The target is precorrin-6A synthase (deacetylating) from Actinomycetes.

Target sequence: MIEPVEVRVVGFGMGPQHVTPEAAGALAGCDYALAVSKRDDDPLLAVRRAVCEAHGVELVVVPDPERDRSPGLDRAGYEGAVADWYAARLAAYRSVLTERGGVCAFLVWGDPSLYDGTIRIVRDLAVPYDVLPGISAPQMLAARHGIVLHDVGQPVHVTTARRLRADVAAGQRNVVVMLTGGVDLEGFEDWTIWWGANLGGAGERLVSGLVRDVVEDIGAARVAAKAEAGWVMDLFLLRAPVDGSDGSDGGDGGDAEGSDDGAA

Starting nanobody, numbered sequentially along the chain: EVQLVESGGGLVQAGGSLRLSCAASGSSDEQKGQGWYRQAPGKQRVVVASIYTDGEPEYSNSVKGRFTISRDNAKNTVYLQMNSLKPEDTAVYYCWLNEGRGSIYWGQGTQVTVSS

A model of the two together, with the target as the first chain:
Amino acid sequence: MIEPVEVRVVGFGMGPQHVTPEAAGALAGCDYALAVSKRDDDPLLAVRRAVCEAHGVELVVVPDPERDRSPGLDRAGYEGAVADWYAARLAAYRSVLTERGGVCAFLVWGDPSLYDGTIRIVRDLAVPYDVLPGISAPQMLAARHGIVLHDVGQPVHVTTARRLRADVAAGQRNVVVMLTGGVDLEGFEDWTIWWGANLGGAGERLVSGLVRDVVEDIGAARVAAKAEAGWVMDLFLLRAPVDGSDGSDGGDGGDAEGSDDGAA
Amino acid sequence: EVQLVESGGGLVQAGGSLRLSCAASGSSDEQKGQGWYRQAPGKQRVVVASIYTDGEPEYSNSVKGRFTISRDNAKNTVYLQMNSLKPEDTAVYYCWLNEGRGSIYWGQGTQVTVSS
Repeated sequence: MIEPVEVRVVGFGMGPQHVTPEAAGALAGCDYALAVSKRDDDPLLAVRRAVCEAHGVELVVVPDPERDRSPGLDRAGYEGAVADWYAARLAAYRSVLTERGGVCAFLVWGDPSLYDGTIRIVRDLAVPYDVLPGISAPQMLAARHGIVLHDVGQPVHVTTARRLRADVAAGQRNVVVMLTGGVDLEGFEDWTIWWGANLGGAGERLVSGLVRDVVEDIGAARVAAKAEAGWVMDLFLLRAPVDGSDGSDGGDGGDAEGSDDGAA
Repeated sequence: EVQLVESGGGLVQAGGSLRLSCAASGSSDEQKGQGWYRQAPGKQRVVVASIYTDGEPEYSNSVKGRFTISRDNAKNTVYLQMNSLKPEDTAVYYCWLNEGRGSIYWGQGTQVTVSS
């Protein structure tokens, strides 16, 4: 007797130690979890296996479909290849869900709300679902460095390495940058960076300081993290230098309290 | 306690239309979605259509273009308009309501029979 499909999208944070009591309760009610992988020895799959083992949930692994990455694709060919890949992935999920039924967990690294496609997939499957949050990579970054993501009274902008330069050109000065596979920091030499890799897991590395002072350290730390863990996931907070126009230190501004300090 | 009552099923000839209703009582204001599954004789219960909190509908491939899901929030009722019915649409249709946090409720089902 096959039960109707229900899905729980579970953010597990940066590893098994980050599964919240609420997420653990949701996992306890699941009949299995579903993951895609290109290989059985995928180190990222190993983390999901550990979460499943810790919570007594069977992990079902399906092969991830191949995507056409031909270097000669124009924009329309690229978009078509991505659409074909997505449809094949959706079909693979649907096949397993239809065959097994029941309550299925989709395990999401970090939190499902940040640059993750799982919620979209589940909605396209038209199944009932719940979302359980997890500790996100930006939260872990801030915690590991002991900082607040927001500068005083200012916004924080969450973006990707691909969009970083456009967003800064548009005026963003305090940015969390995700999806960072080798971002070029040229031009940001006077900015402050708080960088982290493999937060909460094997190969964890942290580097912070002025970009000009630490960019080589970041490169070396990325290599070391990958060598230790077999994979690397990094992100950073990048913050523009404080300019002298805040009115409290710049010179003879004429106000009573701040005008004595800056002029000399 | 959430209770779901389906209605609107019946016998219809191929090419015809039916409108199913699912009235919910006892549900909270915080629902995560509503939808329909169906179970043909000797088959598994499968997805038909869903409507989520943003009002956007989703459909299985077998019904897309023929079925329309909608919701009347004032009546706490979800509808399934079924057009261009085919004999393979013959099934018991179950509505569901997801209140979140593992609270998914199912109706008793309503029979739809499409004769050729």

All structures described here are computed models, and the binding outcomes are predictions drawn from them, not measurements.

## Trial 1: Y52R and D54S

Both mutations fall in the binder's CDR2. Tyr52 lies against target Arg123 and Tyr129 and hydrogen-bonds to the backbone of target Val127, while Asp54 forms a salt bridge with the same Arg123.

Predicted affinity after Y52R and D54S is sharply reduced, and the starting design remains the parent, the design on which the next mutations are made. No reliable binding geometry emerges. Adding a positive charge and removing a negative one beside a target arginine plausibly turns attraction into repulsion, although the two effects are not separated.

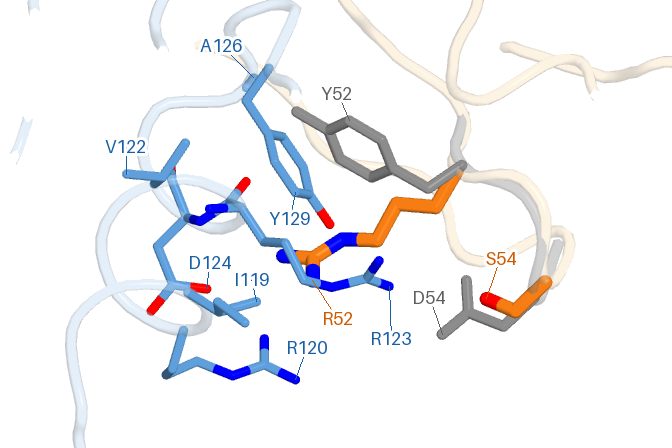
Y52R and D54S overlaid on the parent's pose near target Arg120, Arg123 and Tyr129, with old side chains in gray, new ones in orange and target residues in blue. In every panel, a dashed line is a polar contact in that particular model; only those that persist from model to model count as bonds in the text.

## Trial 2: I104V

I104V removes one carbon from the binder's Ile104, a CDR3 residue that rests on target Glu6 and Pro128.

Benchmarked against the parent, the variant ranks higher for predicted binding, and I104V is carried forward. Val104 touches the same two target residues. The smaller branched side chain may fit more comfortably, but the contacts themselves do not explain the gain.

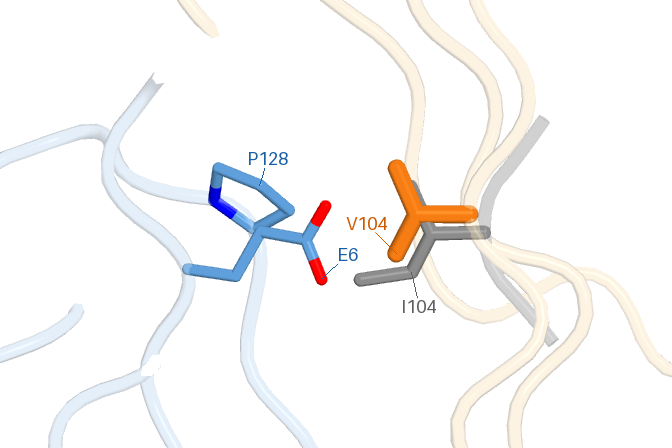
I104V beside target Glu6 and Pro128.

## Trial 3: Q34M and Y52Q

The binder's Gln34, in CDR1, makes no consistent contact with the target. Its Tyr52 meets target Arg123 and Tyr129 and bonds to the Val127 backbone.

The Q34M and Y52Q variant is predicted to bind about as tightly as the parent, which is retained. Met34 does not engage the target. Gln52 still meets target Arg123 and Tyr129 but lacks the bond to Val127, and binder Ser50 loses its hydrogen bond to the backbone of target Ala126. These two bonds appear dispensable in this setting.

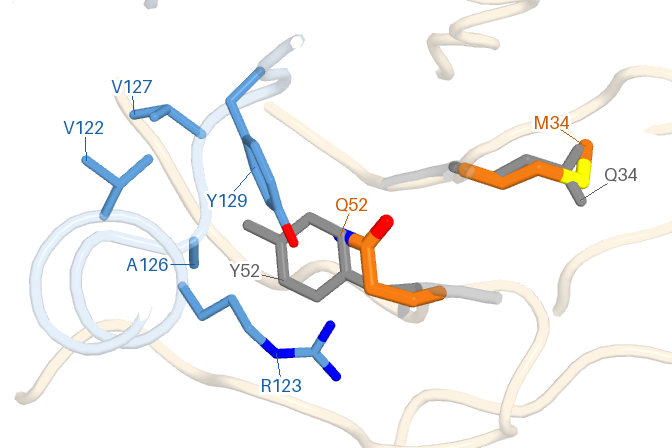
Y52Q and Q34M, shown with target Arg123, Ala126, Val127 and Tyr129.

## Trial 4: N98F

N98F replaces a CDR3 asparagine that makes two hydrogen bonds with a target strand, one to the Tyr129 backbone and one to Asp130.

Introducing N98F decreases the binder's predicted affinity, and the mutation is dropped. The ring spreads over target Glu6, Pro128, Tyr129 and Asp130, and binder Lys32 gains a salt bridge to that aspartate. However, both asparagine bonds disappear, as does the backbone bond from binder Gly102 to target Asp130. Broader packing seems a poor exchange for these polar contacts.

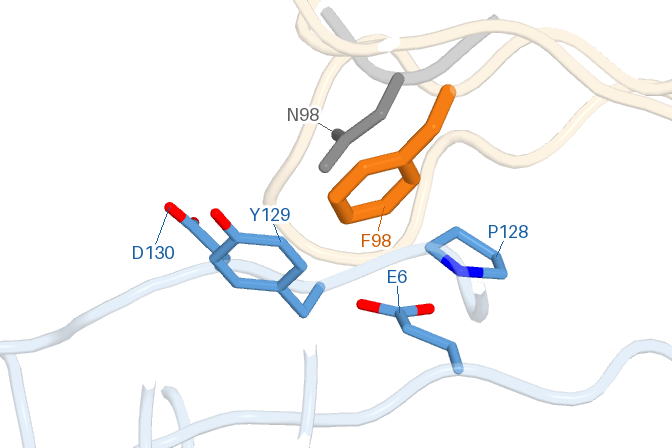
N98F among target Glu6, Pro128, Tyr129 and Asp130.

## Trial 5: K32G and D54E

The binder's Lys32, in CDR1, only grazes target Asp130, whereas its Asp54 pairs with target Arg123.

The predicted effect of K32G and D54E on binding is strongly unfavorable, and neither is kept. The variant cannot be placed on the target with confidence. Glycine could loosen CDR1, and the longer glutamate could misalign the salt bridge, but this trial cannot distinguish between them.

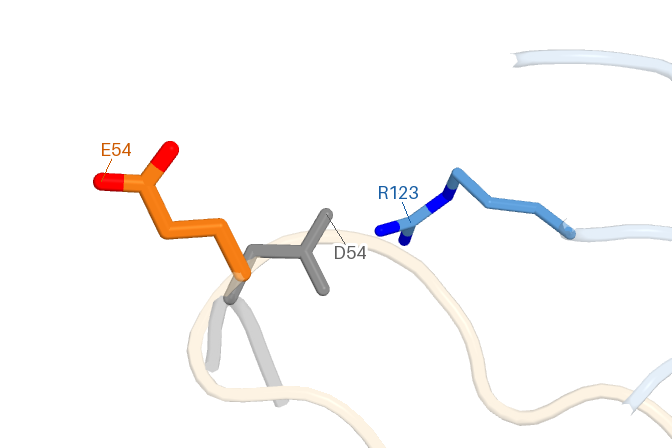
D54E overlaid on the parent's pose beside target Arg123.

## Trial 6: K32R and G102E

Both binder positions adjoin target Asp130. Lys32 brushes it, and Gly102 in CDR3 hydrogen-bonds to it through the backbone.

Modeled affinity after K32R and G102E is greatly reduced, so the parent stands. The complex is too uncertain to assign contacts. K32R preserves charge, while G102E puts an acid near a target acid and restricts a flexible backbone. That makes G102E the likelier cause on chemical grounds, though it is not tested alone.

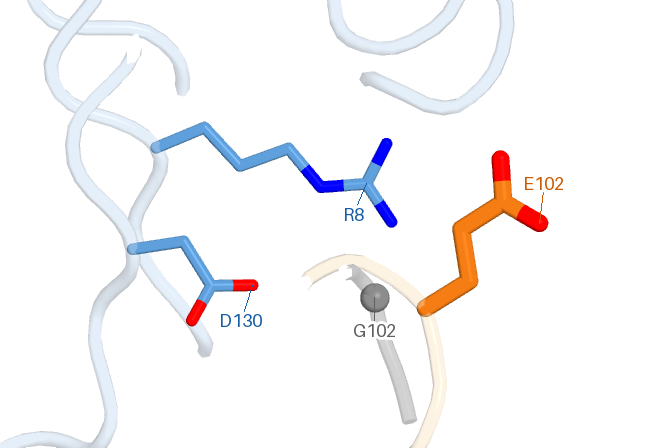
G102E overlaid on the parent's pose near target Arg8 and Asp130.

## Trial 7: Y52W and G100D

Y52W enlarges the binder ring that sits against target Arg123 and Tyr129 and bonds to the Val127 backbone. G100D replaces a CDR3 glycine in marginal contact with target Asp130.

Compared with the parent, this variant ranks far lower for predicted binding and is discarded. Its model offers no dependable contacts. The indole may be too bulky, the new aspartate may be repelled by target Asp130, or both.

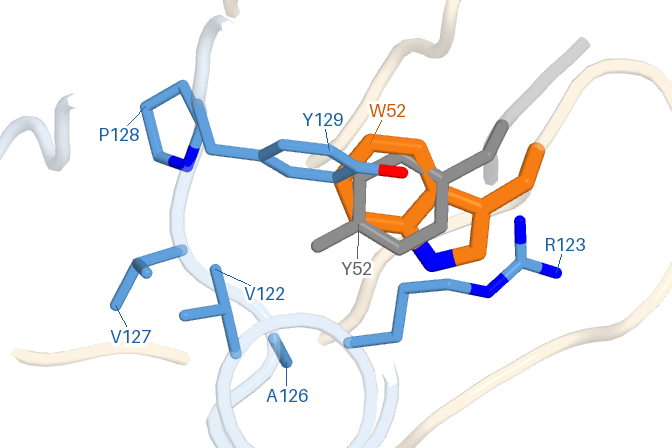
Y52W with target Arg123, Val127, Pro128 and Tyr129.

## Trial 8: N98R

N98R puts a long, positively charged side chain in place of binder Asn98, which hydrogen-bonds to target Tyr129 and Asp130.

Taken alone, N98R is expected to give weaker binding than the parent and is not adopted. Arg98 keeps the bond to the target's Tyr129 backbone, lies along Tyr129 and Asp130, and forms a salt bridge with target Glu6. Yet target Asp130 loses its hydrogen bonds to binder residue 98 and to the backbones of binder Arg101 and Gly102. The larger residue probably disturbs the neighboring loop.

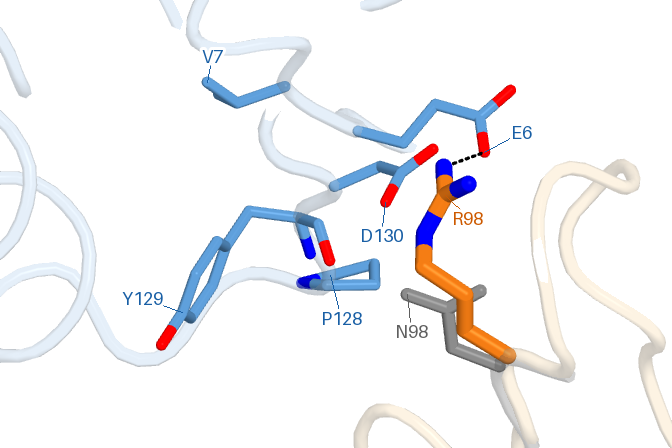
N98R with target Glu6, Pro128, Tyr129 and Asp130.

## Trial 9: D54E

D54E keeps the charge of the binder's Asp54, the salt-bridge partner of target Arg123, and lengthens it by one methylene group.

Introducing D54E greatly decreases computed affinity, and the parent is unchanged. No well-defined complex is obtained. This mutation is therefore enough to produce a loss like that in trial 5, without K32G. The site apparently depends on where the carboxylate sits as well as on its charge.

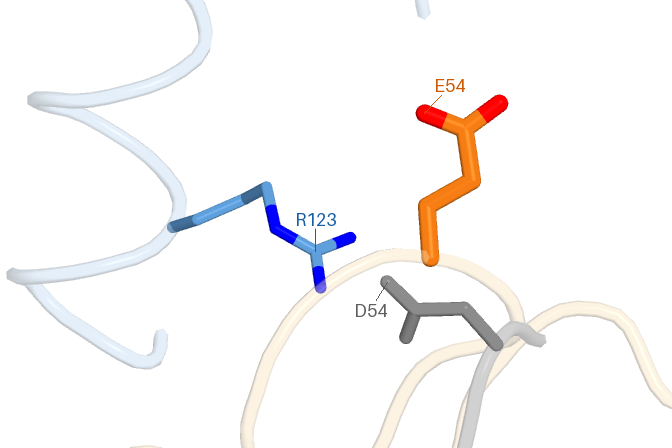
D54E superimposed on the parent's pose, with target Arg123.

## Trial 10: E58A and R101L

The binder's Glu58, in CDR2, contacts target Arg123 and Ala126 but lies close to the like-charged target Asp124. Its Arg101, in CDR3, makes a backbone hydrogen bond to target Asp130.

The predicted effect of E58A and R101L on binding is favorable, and both join I104V in the parent. Ala58 keeps the contact with target Ala126, while Leu101 only skims target Asp130. Relief of charge repulsion is a plausible reason, although binder Glu56 now approaches target Asp124. Neither mutation can be credited separately.

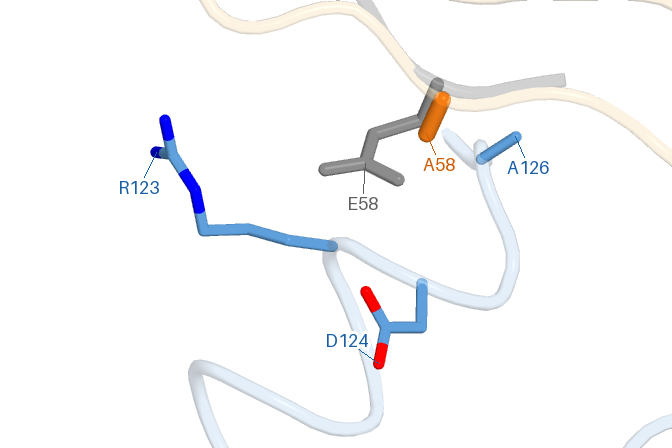
E58A near target Arg123, Asp124 and Ala126.

## Trial 11: K32Y and W96F

In this parent, binder Lys32 lightly touches target Tyr129 and Asp130. The binder's Trp96, in CDR3, covers target Val127 and Pro128.

Predicted affinity after K32Y and W96F is much lower, and the pair is rejected. Tyr32 makes fuller contact with target Tyr129 and Asp130, but Phe96 reaches only target Pro128. The binder shifts, and its Tyr52 loses the bond to target Val127. The smaller ring at 96 may remove hydrophobic support, or the new tyrosine may push the binder out of position.

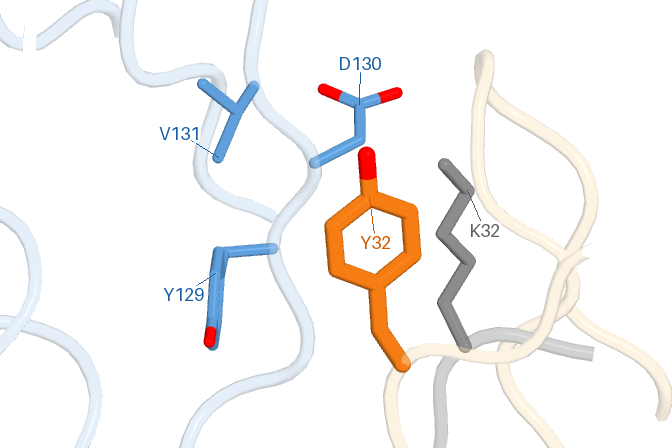
K32Y beside target Tyr129, Asp130 and Val131.

## Trial 12: Y52Q and T53S

These mutations alter adjacent CDR2 residues. Tyr52 contacts target Arg123 and Tyr129 and bonds to the Val127 backbone, while Thr53 has no stable partner on the target.

Set against the parent, the variant ranks higher for predicted binding, and both mutations are carried forward. Gln52 retains the packing without the backbone bond, and binder Ser50 again loses its bond to target Ala126. Binder Ala58 gains contact with target Asp124, as does binder Val104 with target Pro128. The interface may settle more closely. Because Y52Q gives no gain in trial 3, the benefit could depend on T53S or on the other differences between the variants.

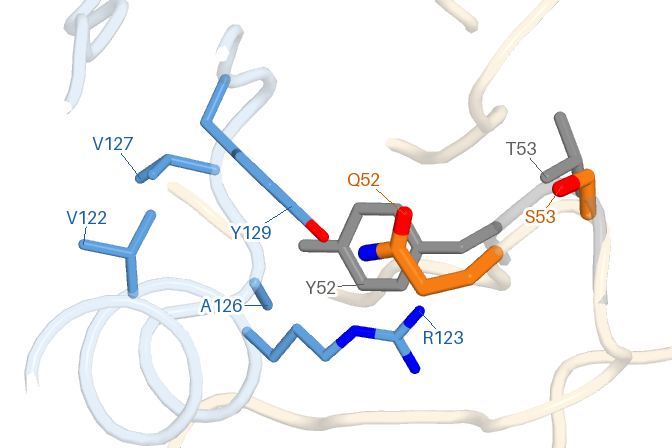
Y52Q and T53S with target Arg123, Ala126, Val127 and Tyr129.

## Trial 13: E30N and N98R

The binder's Glu30, in CDR1, has no persistent target contact. Its Asn98 still hydrogen-bonds to the target's Tyr129 backbone and Asp130.

By prediction, the E30N and N98R variant may well bind as tightly as the parent, which stays in place. Asn30 also lacks a steady contact. Arg98 lies across target Pro128, Tyr129 and Asp130, keeps the Tyr129 bond and forms a salt bridge with Asp130. Binder Leu101 loses the backbone bond it makes to that aspartate in the current parent, so gains and losses may offset each other.

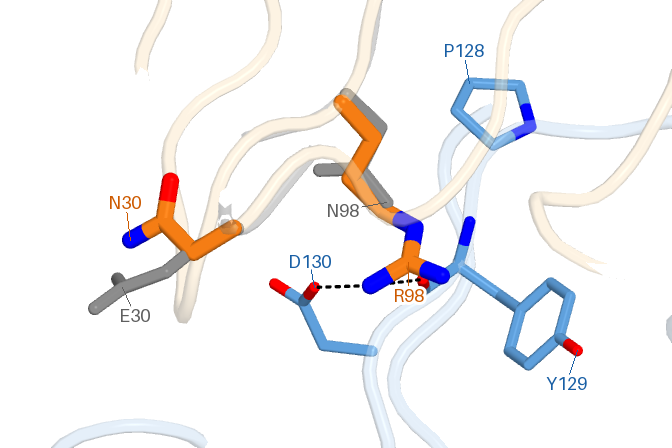
N98R and E30N, shown with target Pro128, Tyr129 and Asp130.

## Trial 14: N98R

N98R again replaces the asparagine bonded to target Tyr129 and Asp130, this time with binder Glu30 intact.

Introducing N98R alone lowers predicted affinity, and it is not retained. Arg98 makes the same contacts as in trial 13, and binder Leu101 loses the same bond. The salt bridge thus seems insufficient to replace the original hydrogen bonds. E30N may compensate in trial 13, but the contacts do not show how.

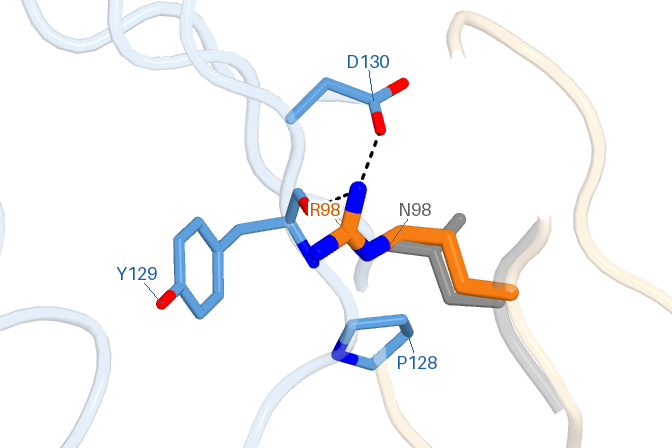
N98R beside target Pro128, Tyr129 and Asp130.

## Trial 15: Q34M

Q34M substitutes a nonpolar side chain for binder Gln34, which has no regular contact with the target.

Its computed effect on binding is essentially neutral, and the parent keeps glutamine. Met34 likewise finds no steady partner, although binder Glu56 gains contact with target Arg123. As in trial 3, the exchange is probably tolerated because the position does not directly engage the target.

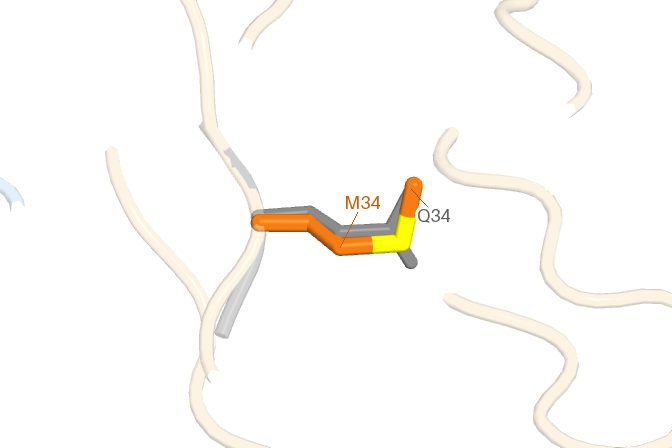
Q34M, with no target residue close enough to be drawn.

## Trial 16: S50D and Y59E

In the binder's CDR2, Ser50 rests against target Ala126, and Tyr59 makes glancing contact with target Arg94, Asp124 and Ala126.

Expected affinity after S50D and Y59E is severely reduced, and neither is adopted. The model yields no trustworthy arrangement of the chains. Asp50 might bury a charge against a nonpolar side chain, and Glu59 might be repelled by target Asp124, but their contributions are unresolved.

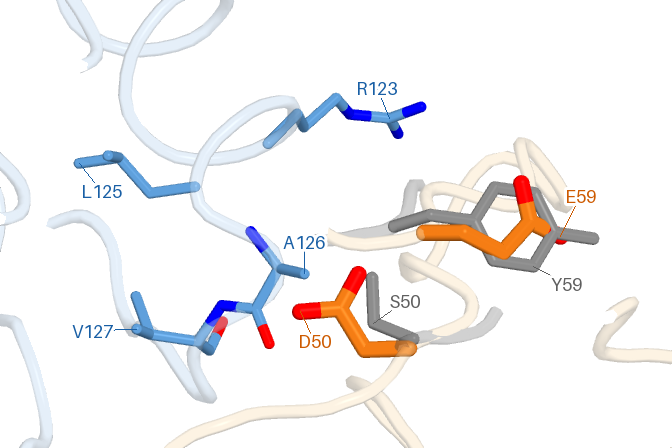
S50D and Y59E overlaid on the parent's pose near target Arg123, Leu125, Ala126 and Val127.

## Final design and target preferences

The best design is that of trial 12, carrying Y52Q, T53S, E58A, R101L and I104V. It ranks far above the starting nanobody for predicted binding, and its interface is modeled with confidence.

Final sequence: EVQLVESGGGLVQAGGSLRLSCAASGSSDEQKGQGWYRQAPGKQRVVVASIQSDGEPAYSNSVKGRFTISRDNAKNTVYLQMNSLKPEDTAVYYCWLNEGLGSVYWGQGTQVTVSS

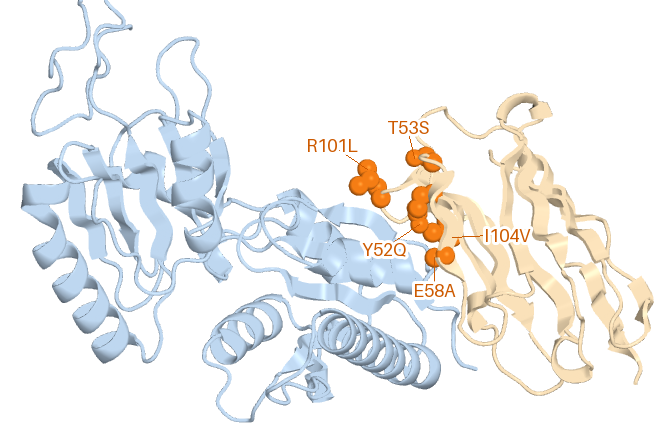
The final complex, with the target in pale blue, the binder in pale orange and side chains that differ from the start as orange spheres.

The predictions favor a binder that covers the target's nonpolar loop residues and places short polar side chains beside them. Binder Tyr37, Gln44, Arg45 and Trp106, none of them varied, together cover target Ile2 and Pro4. Binder Val47, Ser50 and Ala58 meet target Ala126, while binder Trp96 and Val104 meet target Pro128, with valine preferred over isoleucine at 104.

The clearest polar preferences are aspartate at binder position 54, paired with target Arg123, and asparagine at 98, bonded to target Tyr129 and Asp130. The backbones of binder Leu101 and Gly102 also bond to that aspartate, and binder Glu56 forms salt bridges with target Arg120 and Arg123. In the binder, Gln52 with Ser53 and Ala58 with Leu101 are favored as pairs.

The predictions argue against a longer acid at binder position 54 and show no benefit from bulky residues at 98. With less certainty, since these mutations come in pairs, they also disfavor arginine or tryptophan at 52, a smaller ring at 96, and new acids at 50, 59, 100 or 102.